# A Nanobody on a DUF2849 Domain, Change by Change

## The surface and the starting binder

The target is a DUF2849 domain-containing protein from Emcibacteraceae. The binder covers one face of a helix together with a neighbouring strand and the loops beside them, a surface that mixes greasy patches with charged and polar groups. The binder is a nanobody, a single antibody domain that reaches its target mainly through three loops, CDR1, CDR2 and CDR3.

Structures and outcomes alike are computed, not measured: models generate the interfaces, and scoring those interfaces gives the predicted effect on binding.

Target sequence: MSEKQIITANHLQNGLNVYYVESADSVTWDQDSAAASQFDKEEIEEALHRAAESEKNNVVVGIYAIAADDDSAREKIRAQGPSIKYGHEVN

Starting binder sequence: EVQLVESGGGLVQPGGSLRLSCVGSGRMSDLHNAGWYRQAPGQEPEFLARIFDSDLIIYADSVKGRFTISRDLAKSTVYLQMDYLKPEDTAVYYCNAVEKRNHRLAWGQGTQVTVSS

Computed backbone of the complex, before any changes:
């Protein structure tokens, strides 16, 4: 309860690390981890279900919950995620 | 560098079954967050299923009830059981997984599934 989580993924088309933001009537994915919606441990599984609609719609890939204060979440922006061309590093 | 390898694809008749495997190695060996996608010629990649380190599993509506994702952590392997296959399931199937320490997503090179009489 004392530690909040955020939801992250890679944007499917450009490979950038993105973070889940929800409001009462919309869902977006922001590149700034500070903009991310935060969830309690009791909330996170249902939040992942809601965020999964974006993966089902092929907006993002690799939905994952992380601690809101995880330094590695901030480092993901600089590391740049994979591109949307599957197998581009292999083929 | 890719550390995921898919296998188990092949030619199968309509109504048949296949089980795909995705083996992780190195940084991808714990497979705590892994998923399956497919891509048919001339189409965009399509989400199929994801399994999380919790009990949560998510399926695309198009395959729910026919496809089952599972994993065997002792073998560093994630599976996709595909039942009641149809010609429209013909595609290259890819697994992906999120590296636990760095939260990076990696993709395998794919395995071909062809459903044809």

Residues are numbered sequentially along each chain, not by an antibody scheme.

On the target, the helix contributes Glu45, Leu48, His49, Ala52, Glu55 and Lys56. Beside it lie Val60, Val61, Gly62 and Ile63 in a loop, then Tyr64 and Ile66 in a strand.

In the starting model, the binder's Arg50 (CDR2) forms a salt bridge with target Glu55. Its CDR2 neighbours Phe52, Leu56 and Ile58 lie along the helix. From CDR1, His32 and Asn33 meet target Tyr64. From CDR3, Val98 and His103 also reach Tyr64, while Leu105 sits against target Val61 and Pro82.

Each candidate below is compared with the running best, which at first is this starting binder.

## 1. Arg50Asn with Val98Thr

This candidate changes Arg50 in CDR2 and Val98 in CDR3. What happens to binding with the pair, by prediction, is that it goes down, so the running best stays as it was. Arg50 had paired with target Glu55 and touched Gly62; Asn50 sits against target Leu12 instead. Val98 had rested on Gly62 and Tyr64, and Thr98 makes only slight contact with Val61 and Gly62. The whole pose differs too. A likely factor is the lost charge pairing, since Asn is neutral, but the two changes are not separated.

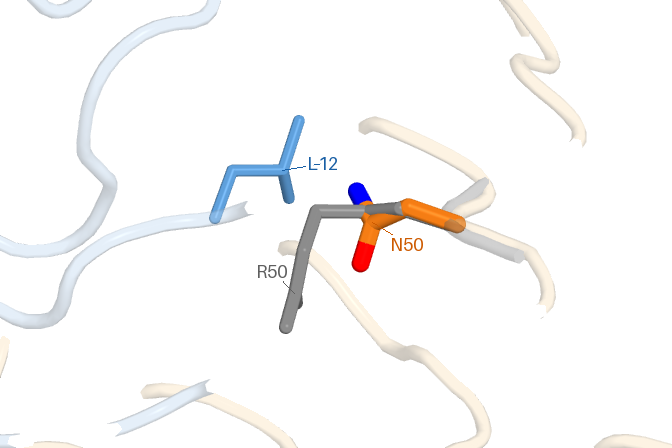
Arg50Asn with target Leu12; the old side chain is gray, the new one orange and the target blue, with the old binder laid onto the new pose. Throughout, dashed lines are the polar contacts of just the one model drawn; a bond that most other predictions lack is treated as absent in the text.

## 2. Leu105Thr

This candidate changes Leu105 in CDR3. The variant is likely to bind the target less avidly than the running best, and it is not carried forward. Leu105 had packed against target Val61 and Pro82. Thr105 turns to target Asn10, touching it and hydrogen-bonding with it, as the pose shifts and the backbone hydrogen bond from Phe47 to target Asn58 disappears. Plausibly, a smaller, more polar side chain gives up greasy contact that one new hydrogen bond does not repay.

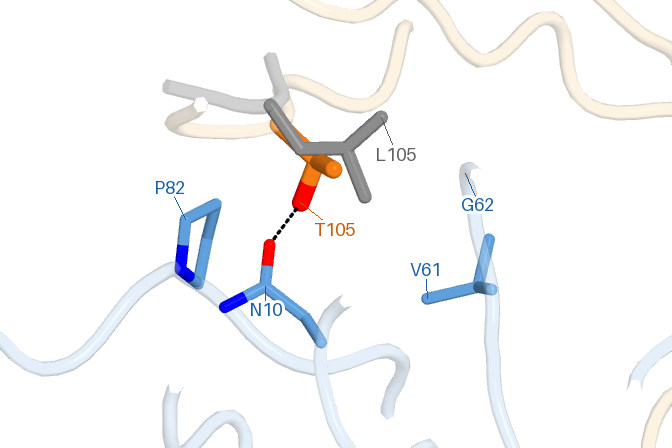
Leu105Thr, with target Asn10, Val61, Gly62 and Pro82.

## 3. Leu56Met with Asn96His

This candidate changes Leu56 in CDR2 and Asn96 in CDR3. For the double variant, the predicted binding affinity holds steady, and the running best is kept. Met56 still covers target Leu48 and His49 but leaves Glu45. His96 now rests on Val61, which Asn96 had only grazed, while Tyr37 loses its packing on Glu55. Met and Leu are both flexible and hydrophobic, which may be why so little changes.

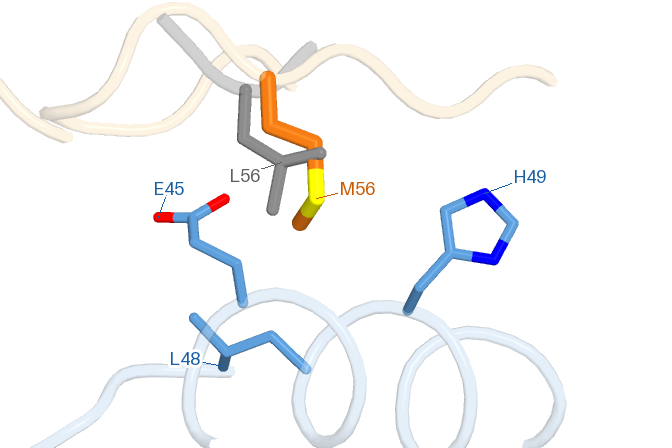
Leu56Met, with target Glu45, Leu48 and His49.

## 4. Leu56Phe

This candidate changes Leu56 in CDR2. After Leu56Phe, the binder is expected to show a gain in affinity over the running best, so this variant becomes the new running best. Leu56 had touched target Glu45, Leu48 and His49, whereas Phe56 is modelled mainly against His49. Elsewhere, Trp107 picks up target Leu12 and Arg50 loses its packing on Gly62. An aromatic ring offers a broad hydrophobic face, which may help here, though the list of contacts alone does not explain the gain.

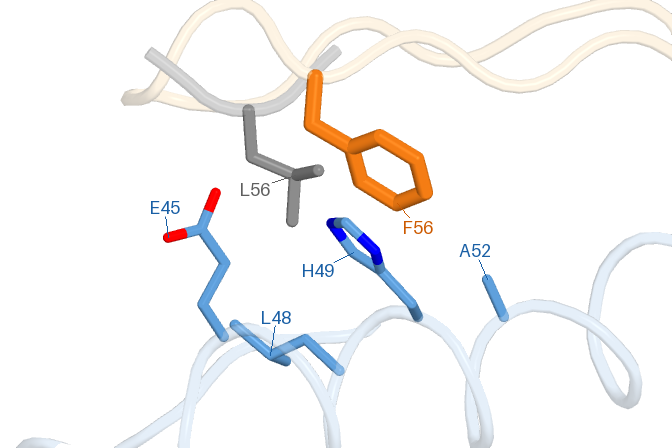
Leu56Phe, with target Glu45, Leu48, His49 and Ala52.

## 5. Asn33Leu

This candidate changes Asn33 in CDR1. When Asn33Leu is applied, contact with the target should weaken, so the running best remains in place. The side chain of Asn33 had hydrogen-bonded to the backbone of target Ile63; Leu33 instead packs on Leu48 and Tyr64. The pose shifts, and three other contacts go: Tyr37 with the backbone of Val60, Val98 with Gly62, and Trp107 with Leu12. The bulkier, wholly hydrophobic side chain may simply fit this spot poorly.

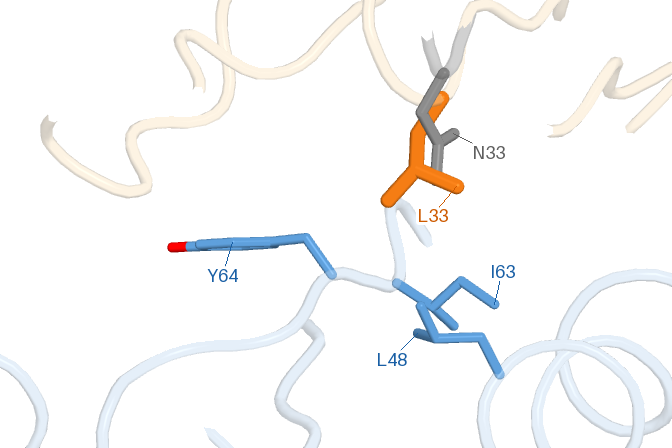
Asn33Leu, with target Leu48, Ile63 and Tyr64, the old binder laid onto the new pose.

## 6. Asn33Val with Val98Tyr

This candidate changes Asn33 in CDR1 and Val98 in CDR3. What happens to binding with the pair is that it is predicted to go down, and by a wide margin; the running best is untouched. Asn33 had bonded to the backbone of target Ile63, and Val98 had packed on Gly62. The modelling settles on no reliable placement for the variant, so no new contacts can be read. Tyr is much larger than Val and may crowd the loop, but either change could be responsible.

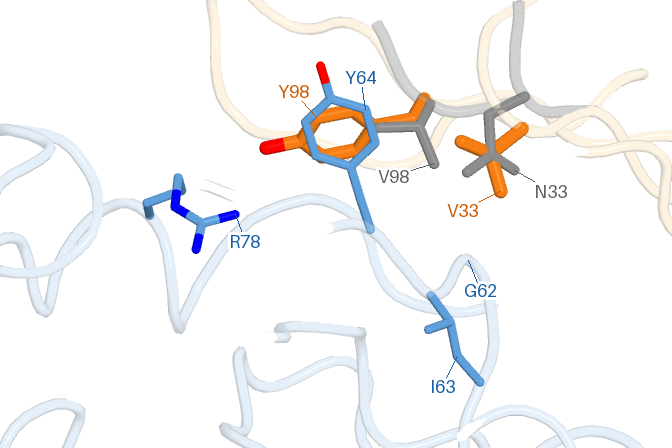
Val98Tyr and Asn33Val, with target Gly62, Ile63, Tyr64 and Arg78, the variant laid onto the earlier design's pose.

## 7. Arg50Glu with Leu105Tyr

This candidate changes Arg50 in CDR2 and Leu105 in CDR3. The double variant is likely to bind the target far less avidly than the running best, which is retained. Arg50 had formed its salt bridge with target Glu55, and Leu105 had packed on Asn10 and Val61. Again the model offers no trustworthy pose. Glu50 would carry the same negative charge as Glu55, a probable source of repulsion, but the larger Tyr105 could also contribute.

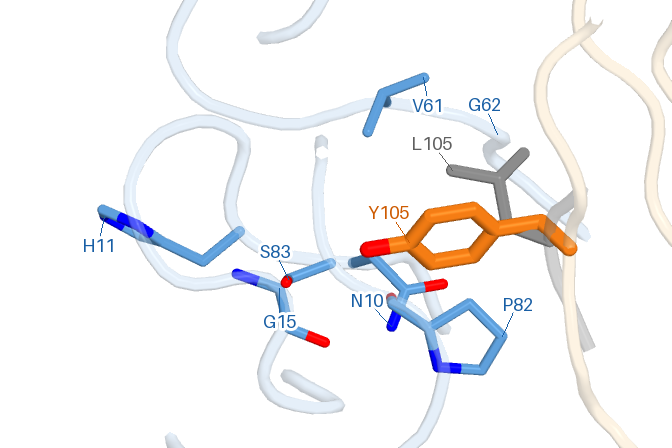
Leu105Tyr, with target Asn10, His11, Gly15, Val61, Gly62, Pro82 and Ser83, the variant laid onto the earlier design's pose.

## 8. Tyr59Trp with Lys100Tyr

This candidate changes Tyr59 in CDR2 and Lys100 in CDR3. For the double variant, the predicted binding affinity declines, and neither change is kept. Both positions sit at the margin of the interface. Tyr59 only grazed target Lys56, and Trp59 does the same. Lys100 had a faint contact with Tyr64, which Tyr100 does not hold. Trp107 also loses target Leu12. These small differences do not clearly explain the decline.

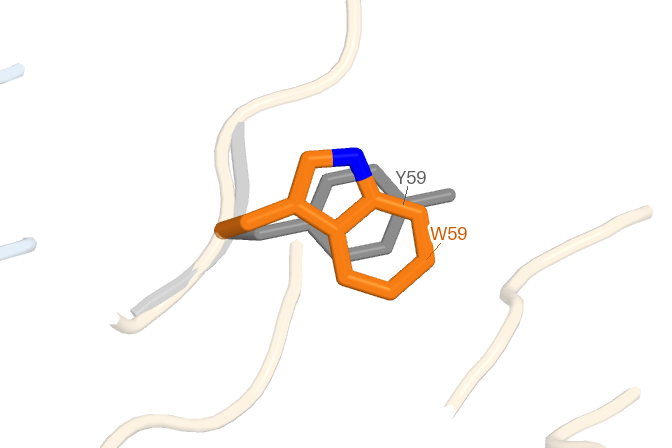
Tyr59Trp, with no target residue close enough to be drawn.

## 9. Phe56Leu with Val98Ala

This candidate returns position 56 in CDR2 to Leu and changes Val98 in CDR3. After the two changes, the binder is expected to show a loss in affinity relative to the running best, so Phe56 and Val98 stay. Phe56 had packed on target His49 and Val98 on Gly62; neither replacement keeps a steady contact. The pose shifts, and hydrogen bonds from Asn33, Tyr37 and Phe47 to the target are lost. Both new side chains are smaller, so lost hydrophobic surface is a fair guess, with the shares unknown.

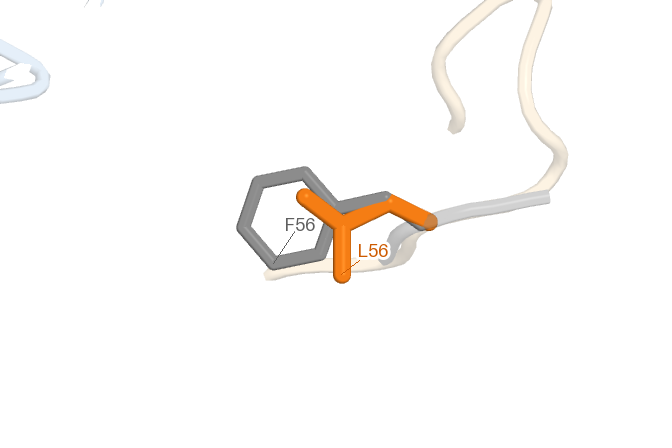
Phe56Leu, with no target residue close enough to be drawn, the old binder laid onto the new pose.

## 10. Phe56Leu with Leu105Phe

This candidate changes Phe56 in CDR2 and Leu105 in CDR3. When both are applied, contact with the target should weaken greatly, and the running best stands. Leu56 only skims target Glu45 and His49. Phe105 packs on Val61 and Gly62, leaving Asn10. Pro45 gains Pro82 and Trp107 gains Gly81 while losing Leu12, so new contacts do not guarantee a better prediction. The bulk of Phe105 may force an awkward rearrangement, though Phe56Leu is present too.

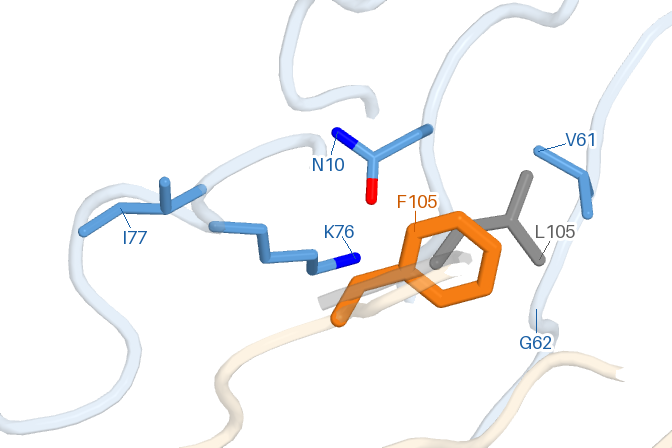
Leu105Phe, with target Asn10, Val61, Gly62, Lys76 and Ile77.

## 11. His32Glu with Phe52Arg

This candidate changes His32 in CDR1 and Phe52 in CDR2. What happens to binding with the pair, by prediction, is that it stays put, and the running best is kept. His32 had packed on target Tyr64, a contact Glu32 does not hold. Phe52 had scarcely met Ile63, while the side chain of Arg52 hydrogen-bonds to the backbone of Glu55. The pose is different. A loss at one position may offset a gain at the other, but the pair cannot show this.

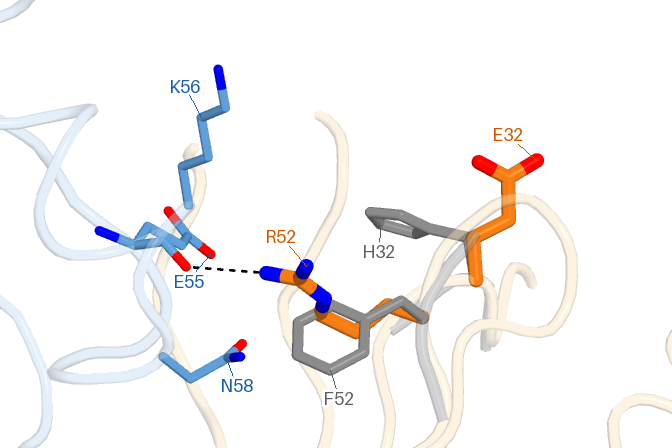
Phe52Arg and His32Glu, with target Glu55, Lys56 and Asn58, the old binder laid onto the new pose.

## 12. Asn33Gly with Phe56His

This candidate changes Asn33 in CDR1 and Phe56 in CDR2. The double variant is likely to bind the target less avidly than the running best, and it is set aside. Asn33 had bonded to the backbone of target Ile63 and Phe56 had packed on His49. Gly33 and His56 find no lasting contact, and the binder adopts a different pose. Gly has no side chain to offer, and His is more polar than Phe; either could matter.

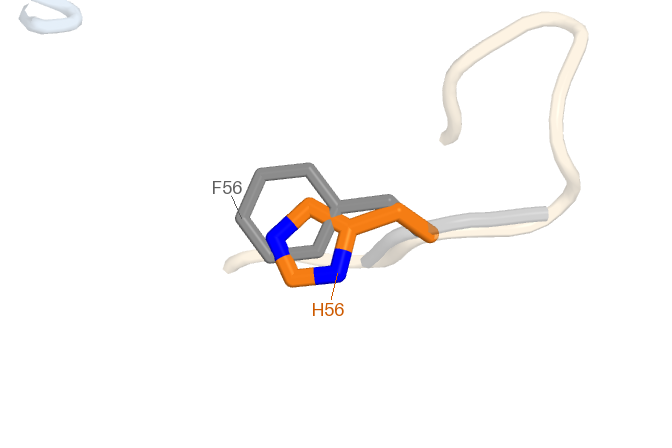
Phe56His, with no target residue close enough to be drawn, the old binder laid onto the new pose.

## 13. Asn33Thr with Arg104His

This candidate changes Asn33 in CDR1 and Arg104 in CDR3. For the double variant, the predicted binding affinity improves, and both changes are carried forward in the new running best. Thr33 gives up the hydrogen bond to the backbone of target Ile63 and packs on Tyr64. Position 104 has no steady target contact before or after. As the pose shifts, Glu44 and the backbone of Pro45 hydrogen-bond to Asn58, and Arg50 regains Gly62, while Tyr37 and Phe47 lose some contacts. Thr is compact and still polar, which may suit the site, but the gain belongs to the pair.

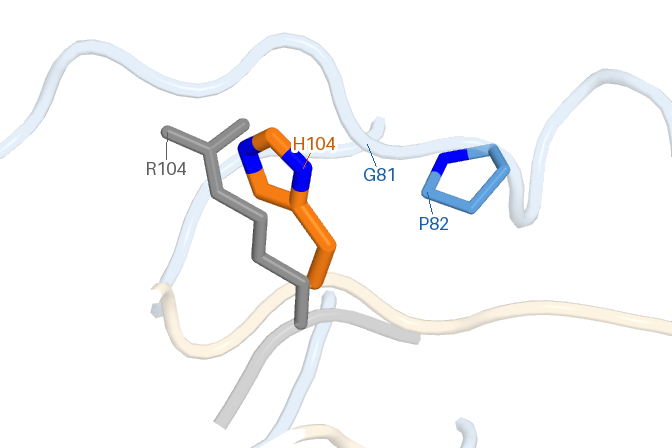
Arg104His, with target Gly81 and Pro82.

## 14. Leu105Lys

This candidate changes Leu105 in CDR3. After Leu105Lys, the binder is expected to show a large loss in affinity relative to the running best, which is retained. Leu105 had packed on target Val61. Lys105 hydrogen-bonds to Asn10 and packs on Tyr64, and His103 gains Ile66 and Asp70. Yet Thr33 loses Tyr64, and the bonds from Glu44 and Pro45 to Asn58 vanish. A likely cause is the placing of a positive charge where a hydrophobic side chain had met Val61.

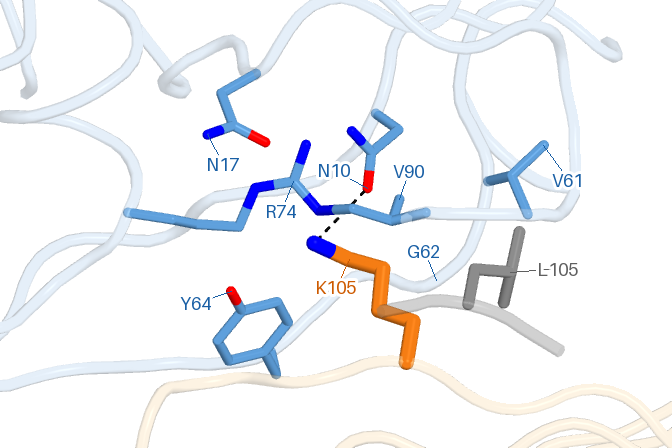
Leu105Lys, with target Asn10, Asn17, Val61, Gly62, Tyr64, Arg74 and Val90.

## 15. Ile58Arg with Leu105Tyr

This candidate changes Ile58 in CDR2 and Leu105 in CDR3. When both are applied, contact with the target should weaken sharply, so neither is adopted. Ile58 had covered target Leu48, His49 and Ala52; Arg58 packs on Asn58 instead. Tyr105 keeps Val61 and adds Asn10 and Arg78, but in a different pose. Swapping a greasy side chain for a charged one probably costs contact with the helix, though Tyr105 may share the blame.

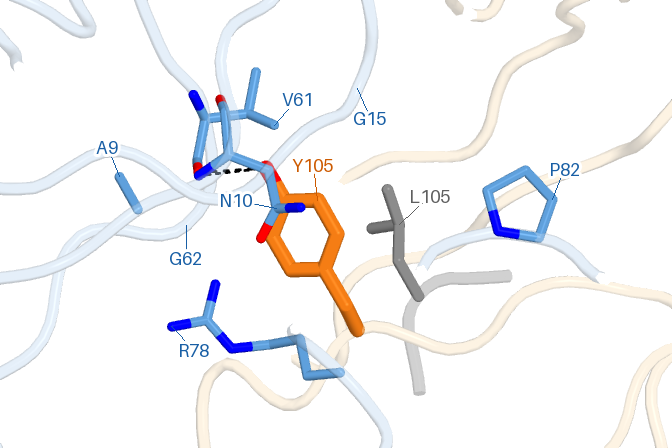
Leu105Tyr, with target Ala9, Asn10, Gly15, Val61, Gly62, Arg78 and Pro82.

## 16. Phe56Leu

This candidate changes Phe56 in CDR2, this time alone. What happens to binding with Phe56Leu is that it is predicted to go down, and Phe56 is kept. In the running best, Phe56 packs on target Glu45 and Leu48; Leu56 holds neither steadily. The pose shifts, Trp107 gains Pro82, and Glu44 loses its hydrogen bond to Asn58. The smaller, non-aromatic side chain probably covers the helix less well.

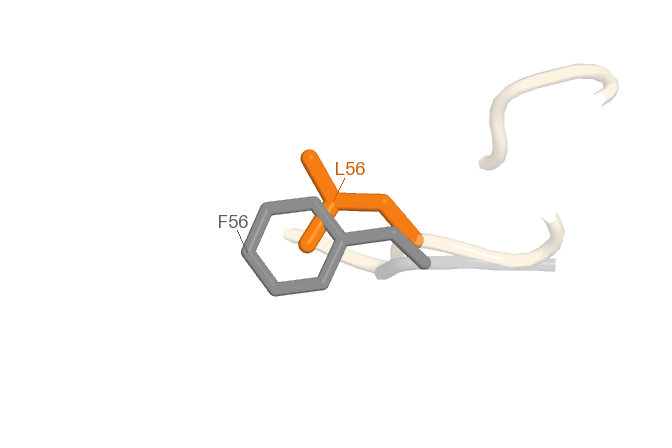
Phe56Leu, with no target residue close enough to be drawn, the old binder laid onto the new pose.

## 17. Arg50Glu with Val98Thr

This candidate changes Arg50 in CDR2 and Val98 in CDR3. The double variant is likely to bind the target much less avidly than the running best, which holds its place. Glu50 sits near target Glu55, where Arg50 had made a salt bridge, and its side chain hydrogen-bonds to the backbone of Ile63. Thr98 still packs on Tyr64, as Val98 did. Ile58 loses Leu48 and His49. Like charges facing each other are the probable main problem, though Val98Thr is not excluded.

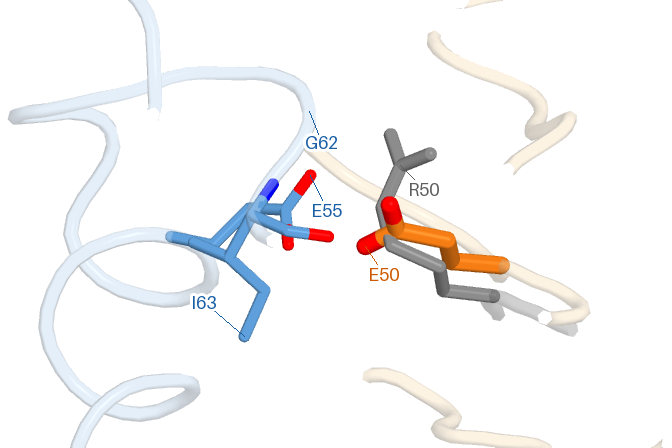
Arg50Glu, with target Glu55, Gly62 and Ile63.

## 18. Arg50Tyr with Phe52Trp

This candidate changes two CDR2 residues, Arg50 and Phe52. For the double variant, the predicted binding affinity declines steeply, and the running best is unchanged. Arg50 had paired with target Glu55, and Phe52 had packed on Leu48, Ile63 and Tyr64. Tyr50 and Trp52 both move to Leu12 and Val61 in a different pose. Tyr carries no positive charge to answer Glu55, a plausible part of the loss, with the larger Trp perhaps adding to it.

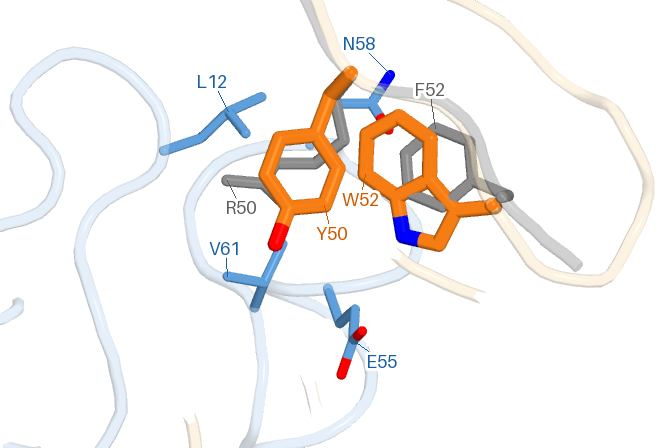
Phe52Trp and Arg50Tyr, with target Leu12, Glu55, Asn58 and Val61, the old binder laid onto the new pose.

## 19. Phe56His

This candidate changes Phe56 in CDR2, alone. After Phe56His, the binder is expected to show a loss in affinity relative to the running best, and Phe56 remains. Phe56 had packed on target Glu45 and Leu48, but His56 settles on no target residue, and the pose is different. His is aromatic too, so a ring by itself seems not to be enough; its greater polarity may be the drawback.

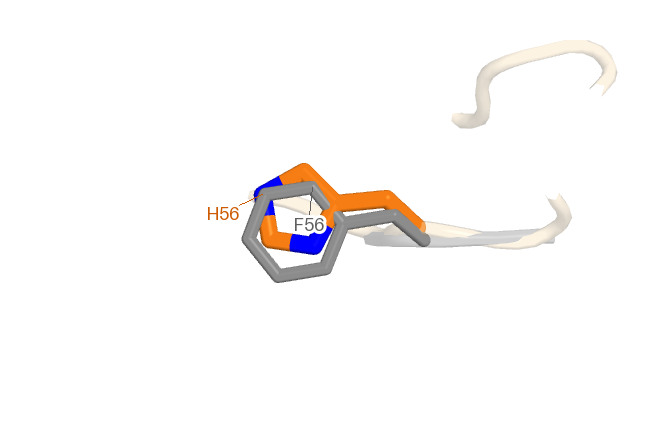
Phe56His, with no target residue close enough to be drawn, the old binder laid onto the new pose.

## The overall best and what this target wants

The overall best is the variant from candidate 13, which carries Leu56Phe, Asn33Thr and Arg104His. It is predicted to bind far better than the starting binder.

Final binder sequence: EVQLVESGGGLVQPGGSLRLSCVGSGRMSDLHTAGWYRQAPGQEPEFLARIFDSDFIIYADSVKGRFTISRDLAKSTVYLQMDYLKPEDTAVYYCNAVEKRNHHLAWGQGTQVTVSS

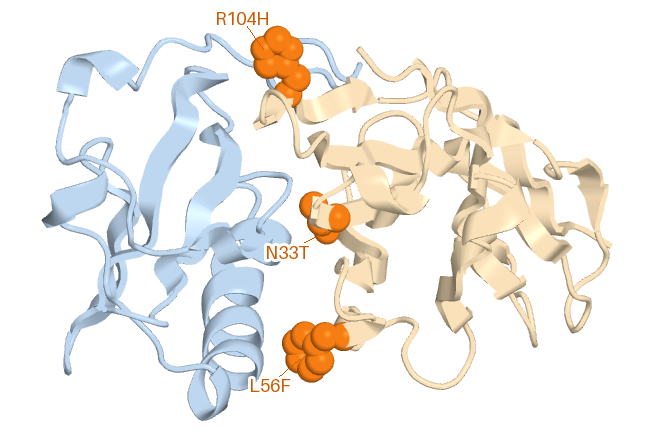
The whole final complex, with the target pale blue, the binder pale orange and the side chains that differ from the start shown as orange spheres.

The predictions favor a binder that meets the target's helix with both charge and grease. At position 50 they favor a positive side chain: Arg50 pairs with target Glu55, and every candidate that replaces it fares worse, most heavily with Glu or Tyr. Each also carries a second change, so the size of Arg50's own share is uncertain.

At position 56 they favor Phe, against target Glu45 and Leu48. This is the firmest lesson, because Leu and His both do worse when tried alone. Position 58 seems to want a hydrophobic side chain such as Ile along the helix, though Arg was tried there only alongside Leu105Tyr.

At position 105 they favor Leu, a mid-sized hydrophobic side chain against target Val61. Thr and Lys lose ground on their own, and Tyr and Phe do so in company. New contacts with target Asn10 do not rescue Thr or Lys.

Around target Tyr64 the advice is softer. Thr33 is favored, but only together with Arg104His, whose part the contacts leave unexplained. Val98 is best left alone for now, since every candidate that changes it does worse, always with a partner change. Positions 32 and 52 may be more forgiving, as His32Glu with Phe52Arg breaks even, although Phe52Trp appears in a much weaker pair.

What the predictions advise against, then, is negative charge facing Glu55, a polar or smaller side chain in place of Phe56, and polar, charged or bulky aromatic replacements for Leu105.